# Side-chain replacements in a shikimate kinase minibinder

The target was shikimate kinase from Chloroflexota.

Target sequence: MLLYLFGLPAAGKNYVGRVLAEAFGYTFYDGDLDLTPEMRDAVREERPFTDTMRDRYYAVLVERIADLRAEHPALAFCQATFKERHRRLIAAAFPDVVFVLVAADEATRLARLAGGNNPVTVAYARQIAAFFEPPTHPHHVIVNEGGRAEVVAQLADLLAWLAEG

Starting minibinder: MELVAELKASDDVWVKAYRIDDEIIYEIKFAGRKRSIRVGIPKELLEGLDEEDLKKLYEIFGR

All structures and binding effects described here were predicted by computation, and none was measured.

## 1. I37V+G62L

The binder's strand residue Ile37 packed against target Trp161, which its loop residue Gly62 only grazed. Predicted binding became much weaker, and no reliable pose emerged. Either a shortened contact or crowding by leucine could have been responsible.

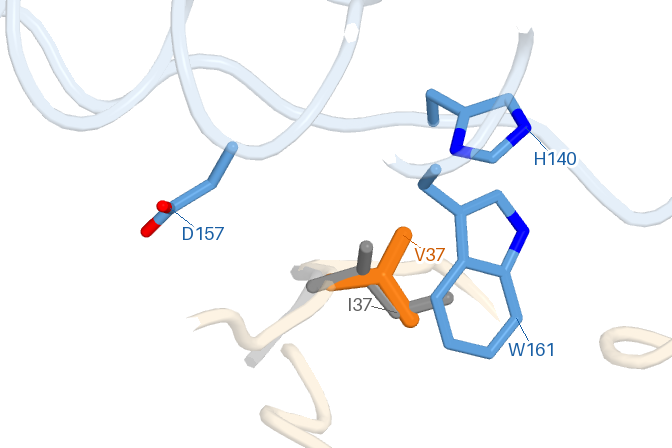
I37V with target His140, Asp157 and Trp161 (old side chain gray, new one orange, target residues blue). Each close-up shows one of several predicted models, with close polar atoms joined by dashes; only those that persist from model to model count as bonds in the text.

## 2. Y58L

Tyr58, in the binder's helix, had no stable target contact. Leucine gave higher predicted affinity, and this design became the baseline. Leu58 also lacked stable contacts, but binder Arg35 switched its salt bridge from target Asp157 to Glu164, and binder Ser36 gained a backbone hydrogen bond to Asp157. The smaller side chain may have let the binder settle differently.

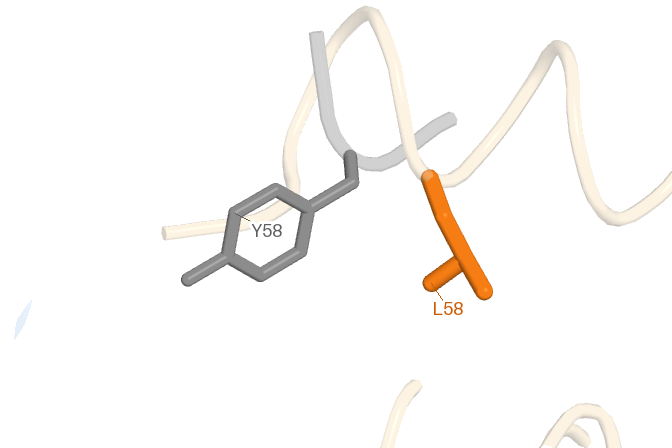
Y58L, with the old binder overlaid on the new pose.

## 3. G40S

Binder Gly40 paired its strand backbone with that of target His139. With serine, predicted affinity was lower. A hydrogen bond to His139 remained, but the backbone pairing disappeared. This position probably had little tolerance for a side chain.

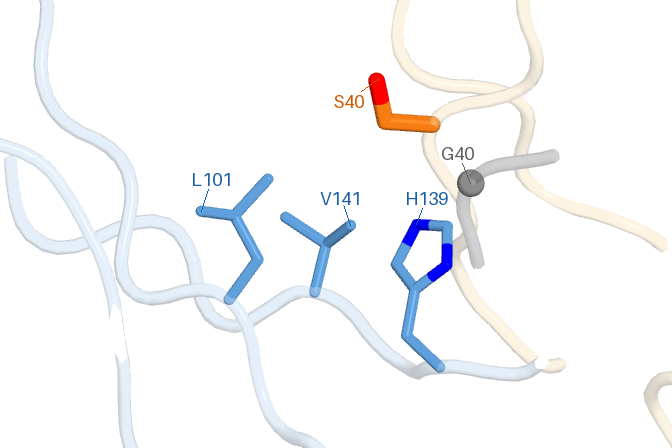
G40S with target Leu101, His139 and Val141.

## 4. I25F+R38F

Binder strand residues Ile25 and Arg38 both lay against target Val141; Arg38 also paired with its backbone and touched target Gln154. The design had far lower predicted affinity and no dependable pose. Two rigid rings may have overcrowded the strand junction.

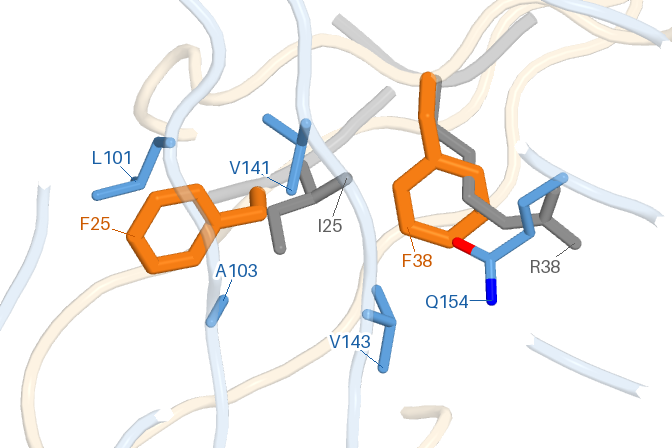
I25F+R38F overlaid on the baseline pose, with target Val141, Val143 and Gln154.

## 5. V39A

Val39, on the binder's pairing strand, only brushed target His139, His140 and Val141. Predicted binding was much weaker with alanine. Those light contacts persisted, although binder Ile41 left target Pro138. Valine favors strands and may have held this segment in shape.

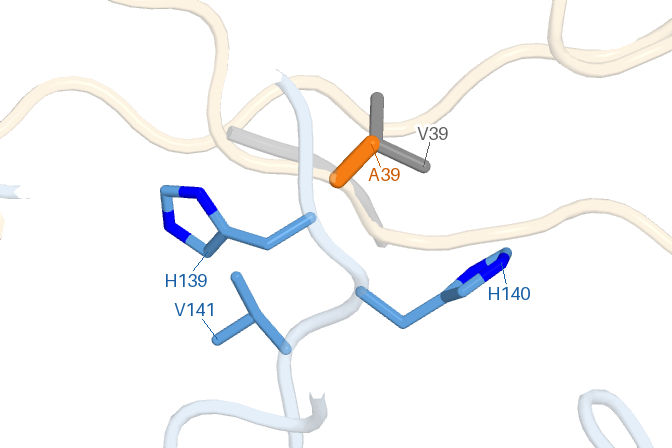
V39A with target His139, His140 and Val141.

## 6. R35Q+P42L

In the binder's loops, Arg35 touched target Asp157 and Ala160 and formed a salt bridge with Glu164, while Pro42 rested on target Thr136 and His137. Predicted affinity fell sharply, and the pose became uncertain. Losing a charge beside acidic residues, losing proline's rigidity, or both could explain this.

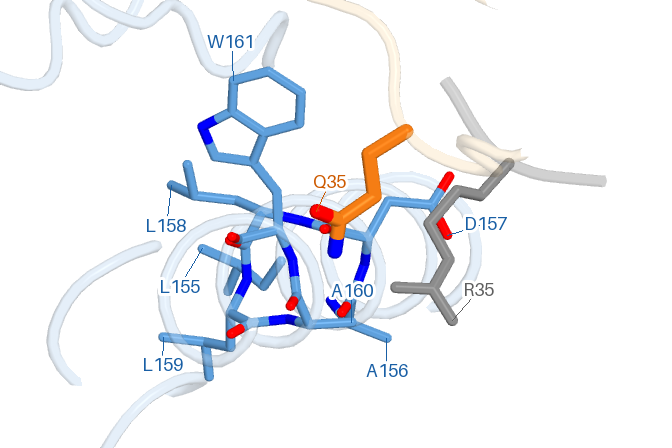
R35Q overlaid on the baseline pose, with target Asp157, Ala160 and Trp161.

## 7. E59R+I60R

The binder's helical Glu59 had no lasting target contact, and the adjacent Ile60 packed on target Pro138. Predicted binding was stronger, making this the baseline. Arg59 hydrogen-bonded to the backbone of target Gly165, while Arg60 made no stable contact. Added positive charge may have suited the target's acidic C-terminal end, but neither replacement was tried alone.

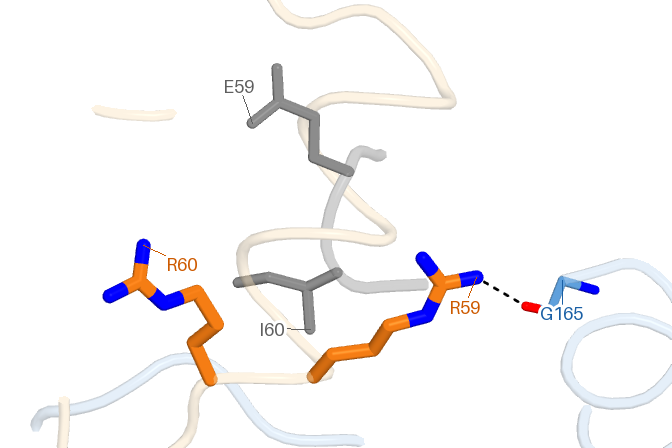
E59R+I60R with target Gly165, the old binder overlaid on the new pose.

## 8. K55E

Lys55, on the binder's helix, lay against target Trp161 and Gly165 and hydrogen-bonded to the backbone of target Glu164. The charge reversal lowered predicted affinity. Glu55 kept none of these contacts, probably because a carboxylate cannot donate that hydrogen bond and would be repelled by Glu164.

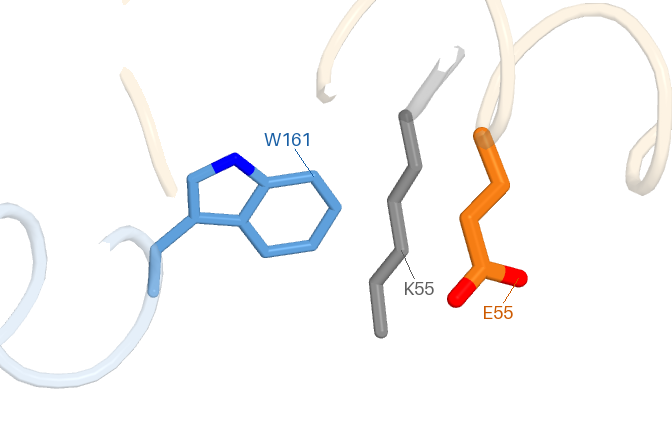
K55E with target Trp161, the old binder overlaid on the new pose.

## 9. L45V+F61W

Binder loop residue Leu45 grazed target Pro138, while binder Phe61 nestled against target Glu84, Arg87, Phe99 and His137. Weaker binding was predicted. Val45 lost its contact, whereas Trp61 kept its partners and added target His139 and a hydrogen bond to the Pro138 backbone. These contacts did not explain the decline.

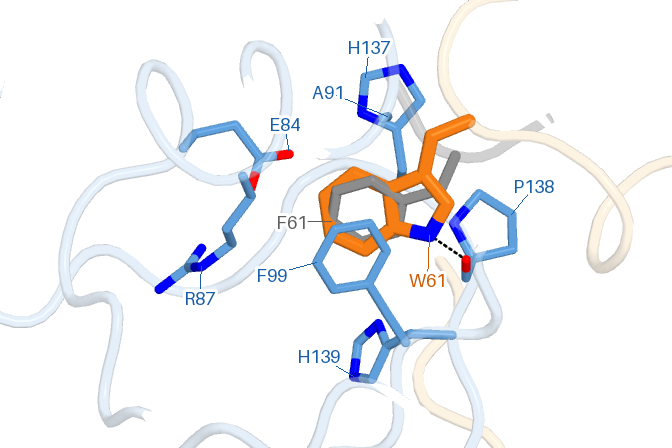
F61W with target Glu84, Arg87, Phe99, His137, Pro138 and His139.

## 10. A9P+K55E

Ala9, in the binder's first strand, made no stable target contact; binder Lys55 engaged target Trp161, Glu164 and Gly165. Predicted affinity was lower than the baseline's. Neither new residue held a contact. K55E had been unfavorable alone, so proline was not needed to explain the result.

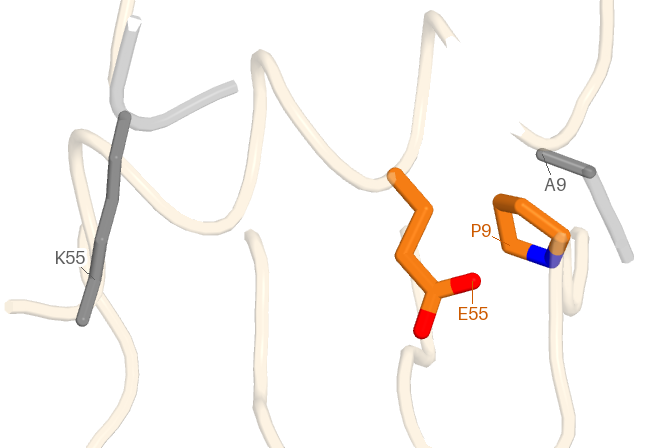
A9P+K55E, with the old binder overlaid on the new pose.

## 11. A5D+K43R

Neither Ala5, in the binder's first strand, nor Lys43, in one of its loops, touched the target consistently. Predicted affinity rose, and the design became the baseline. The new residues also stayed off the interface, while binder Arg35, which had returned to target Asp157, again bridged to Glu164. The contacts offered no clear reason for the gain.

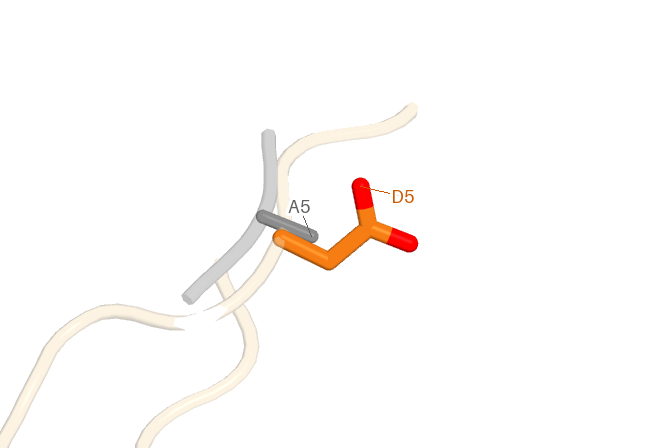
A5D, with no target residue near enough to draw.

## 12. I37N+L58Y

Binder Ile37 rested on target Trp161, and binder Leu58 by now packed against target Pro138, His139 and His140. This pair gave much weaker predicted binding. The pose shifted, with Asn37 still on Trp161 but Tyr58 out of contact. Together with design 2, this suggested that tyrosine fitted poorly, though polar asparagine may have contributed.

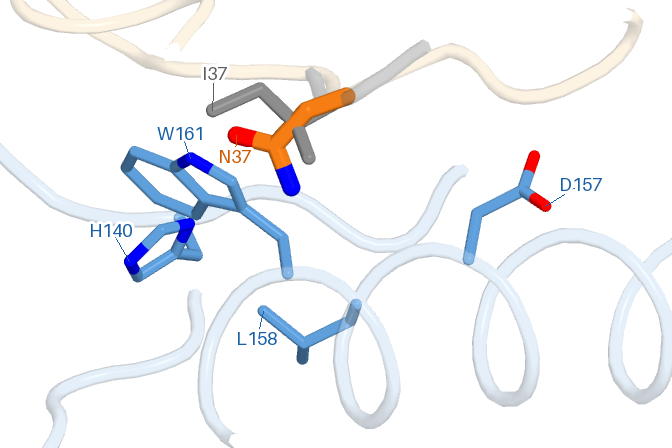
I37N with target His140, Asp157, Leu158 and Trp161.

## 13. G40L

Binder Gly40 still paired with the backbone of target His139. Leucine weakened predicted binding. Unlike serine, it preserved the pairing, and it also reached target Pro135. Lost pairing therefore could not explain both results; glycine's small size or backbone freedom seemed the likelier advantage.

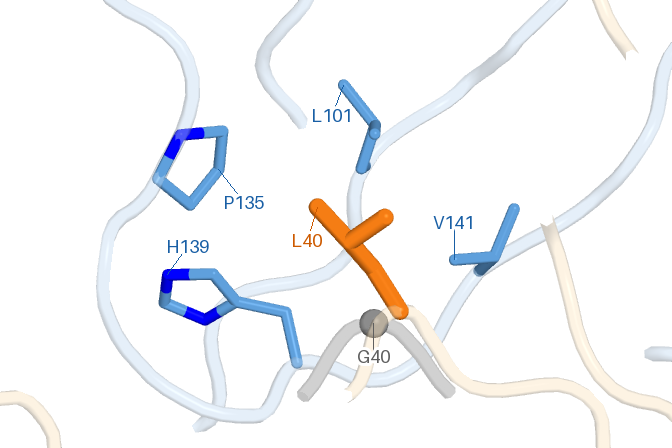
G40L with target Leu101, Pro135, His139 and Val141.

## 14. R33Q+K55D

Binder loop residue Arg33 formed a salt bridge with target Glu164, whose backbone accepted a hydrogen bond from binder Lys55. The design's predicted affinity was lower. Gln33 had no stable contact, and Asp55 only skimmed target Trp161 and Gly165. Removing positive charge and adding an acid probably suited this patch poorly.

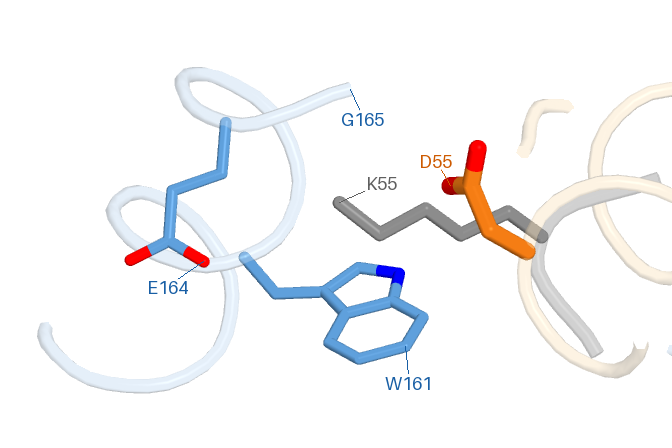
K55D with target Trp161, Glu164 and Gly165.

## 15. I20L+L58R

The binder's strand residue Ile20 touched target Asp105 and Val143, and its Leu58 covered target Pro138 through His140. Predicted binding weakened greatly. In a shifted pose, Leu20 traded Val143 for target Ala103 and Ala104, and Arg58 lost contact. Like tyrosine, arginine may have been too large or polar here, although I20L could have shared the cost.

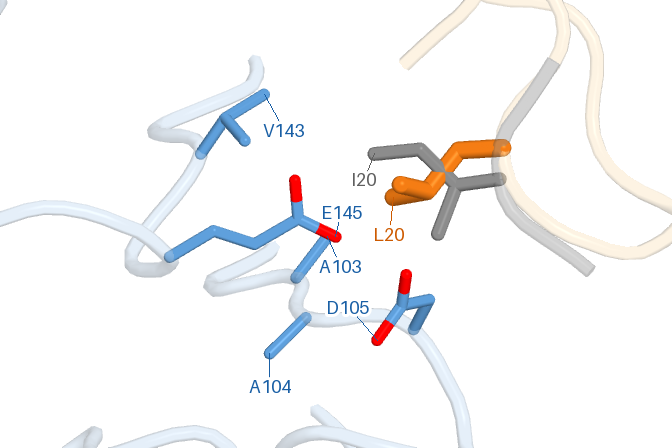
I20L with target Ala103, Ala104, Asp105, Val143 and Glu145.

## 16. G40L+I41F

Binder Gly40 paired with target His139, and the following loop residue, Ile41, packed on target Pro138. Much lower affinity was predicted. Both contacts survived, but binder Leu58 left Pro138 and binder Leu54 left target Trp161. Since G40L alone had cost less, phenylalanine probably added a penalty, perhaps by displacing the binder's helix.

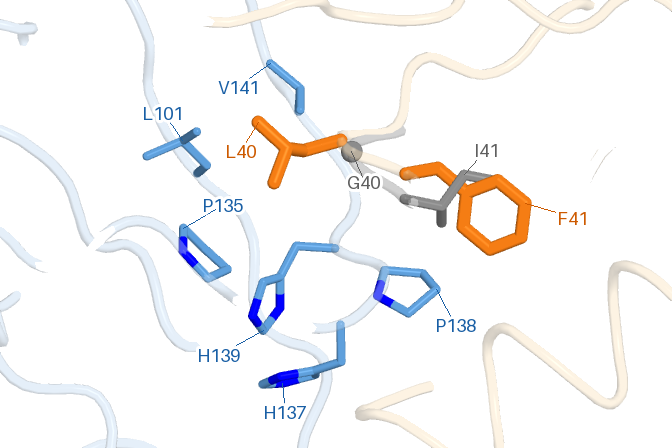
G40L+I41F with target Pro135, His137, Pro138 and His139.

## 17. D21A+I37Q

Binder loop residue Asp21 formed a salt bridge with target Arg109 and a hydrogen bond to the backbone of target Glu106; binder Ile37 touched target Trp161. Predicted binding was weaker. Ala21 lost both polar links, while Gln37 kept Trp161 and hydrogen-bonded to the backbone of target Asp157. The losses plausibly outweighed that gain, though the effects were not separated.

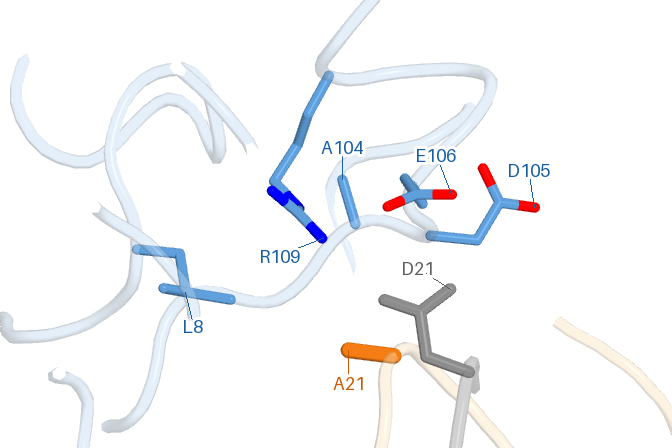
D21A with target Asp105, Glu106 and Arg109.

## What the predictions favored

Design 11 was best overall, carrying A5D+K43R+Y58L+E59R+I60R. Its modelled interface was confident, and its predicted affinity was much higher than the starting binder's.

Final minibinder: MELVDELKASDDVWVKAYRIDDEIIYEIKFAGRKRSIRVGIPRELLEGLDEEDLKKLLRRFGR

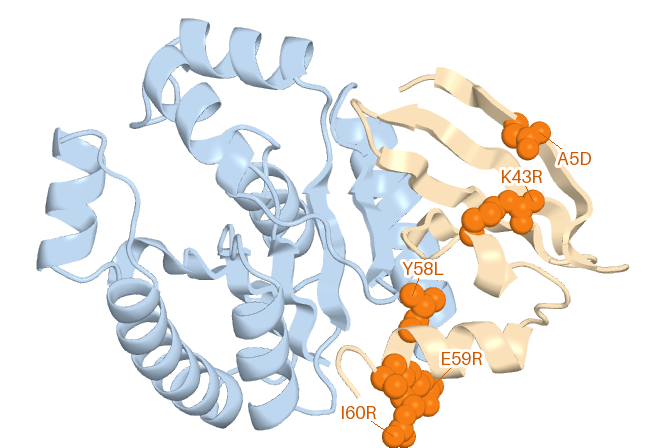
The final complex, with the target pale blue, the binder pale orange and side chains changed from the start as orange spheres.

The predictions favored a binder strand paired through Arg38 and Gly40 with target Val141 and His139. Single replacements supported glycine at binder position 40, valine at 39, leucine over tyrosine at 58, and lysine over glutamate at 55.

Other preferences were inferred from contacts and combined replacements. Nonpolar binder residues covered target Trp161 (Phe30, Ile37, Leu54), Pro138 (Ile41, Leu57, Leu58) and Val141 and Val143 (Ile20, Ile25), while binder Phe61 lay against target Phe99 and His137. Basic binder residues at 33, 35, 55 and 59 suited target Glu164 and Gly165, and acidic binder Asp21 complemented target Arg109.

The predictions argued against acids at binder position 55, added bulk along the paired strand, trimming Val39, and large polar side chains at 58. Extra contacts did not by themselves mean stronger predicted binding.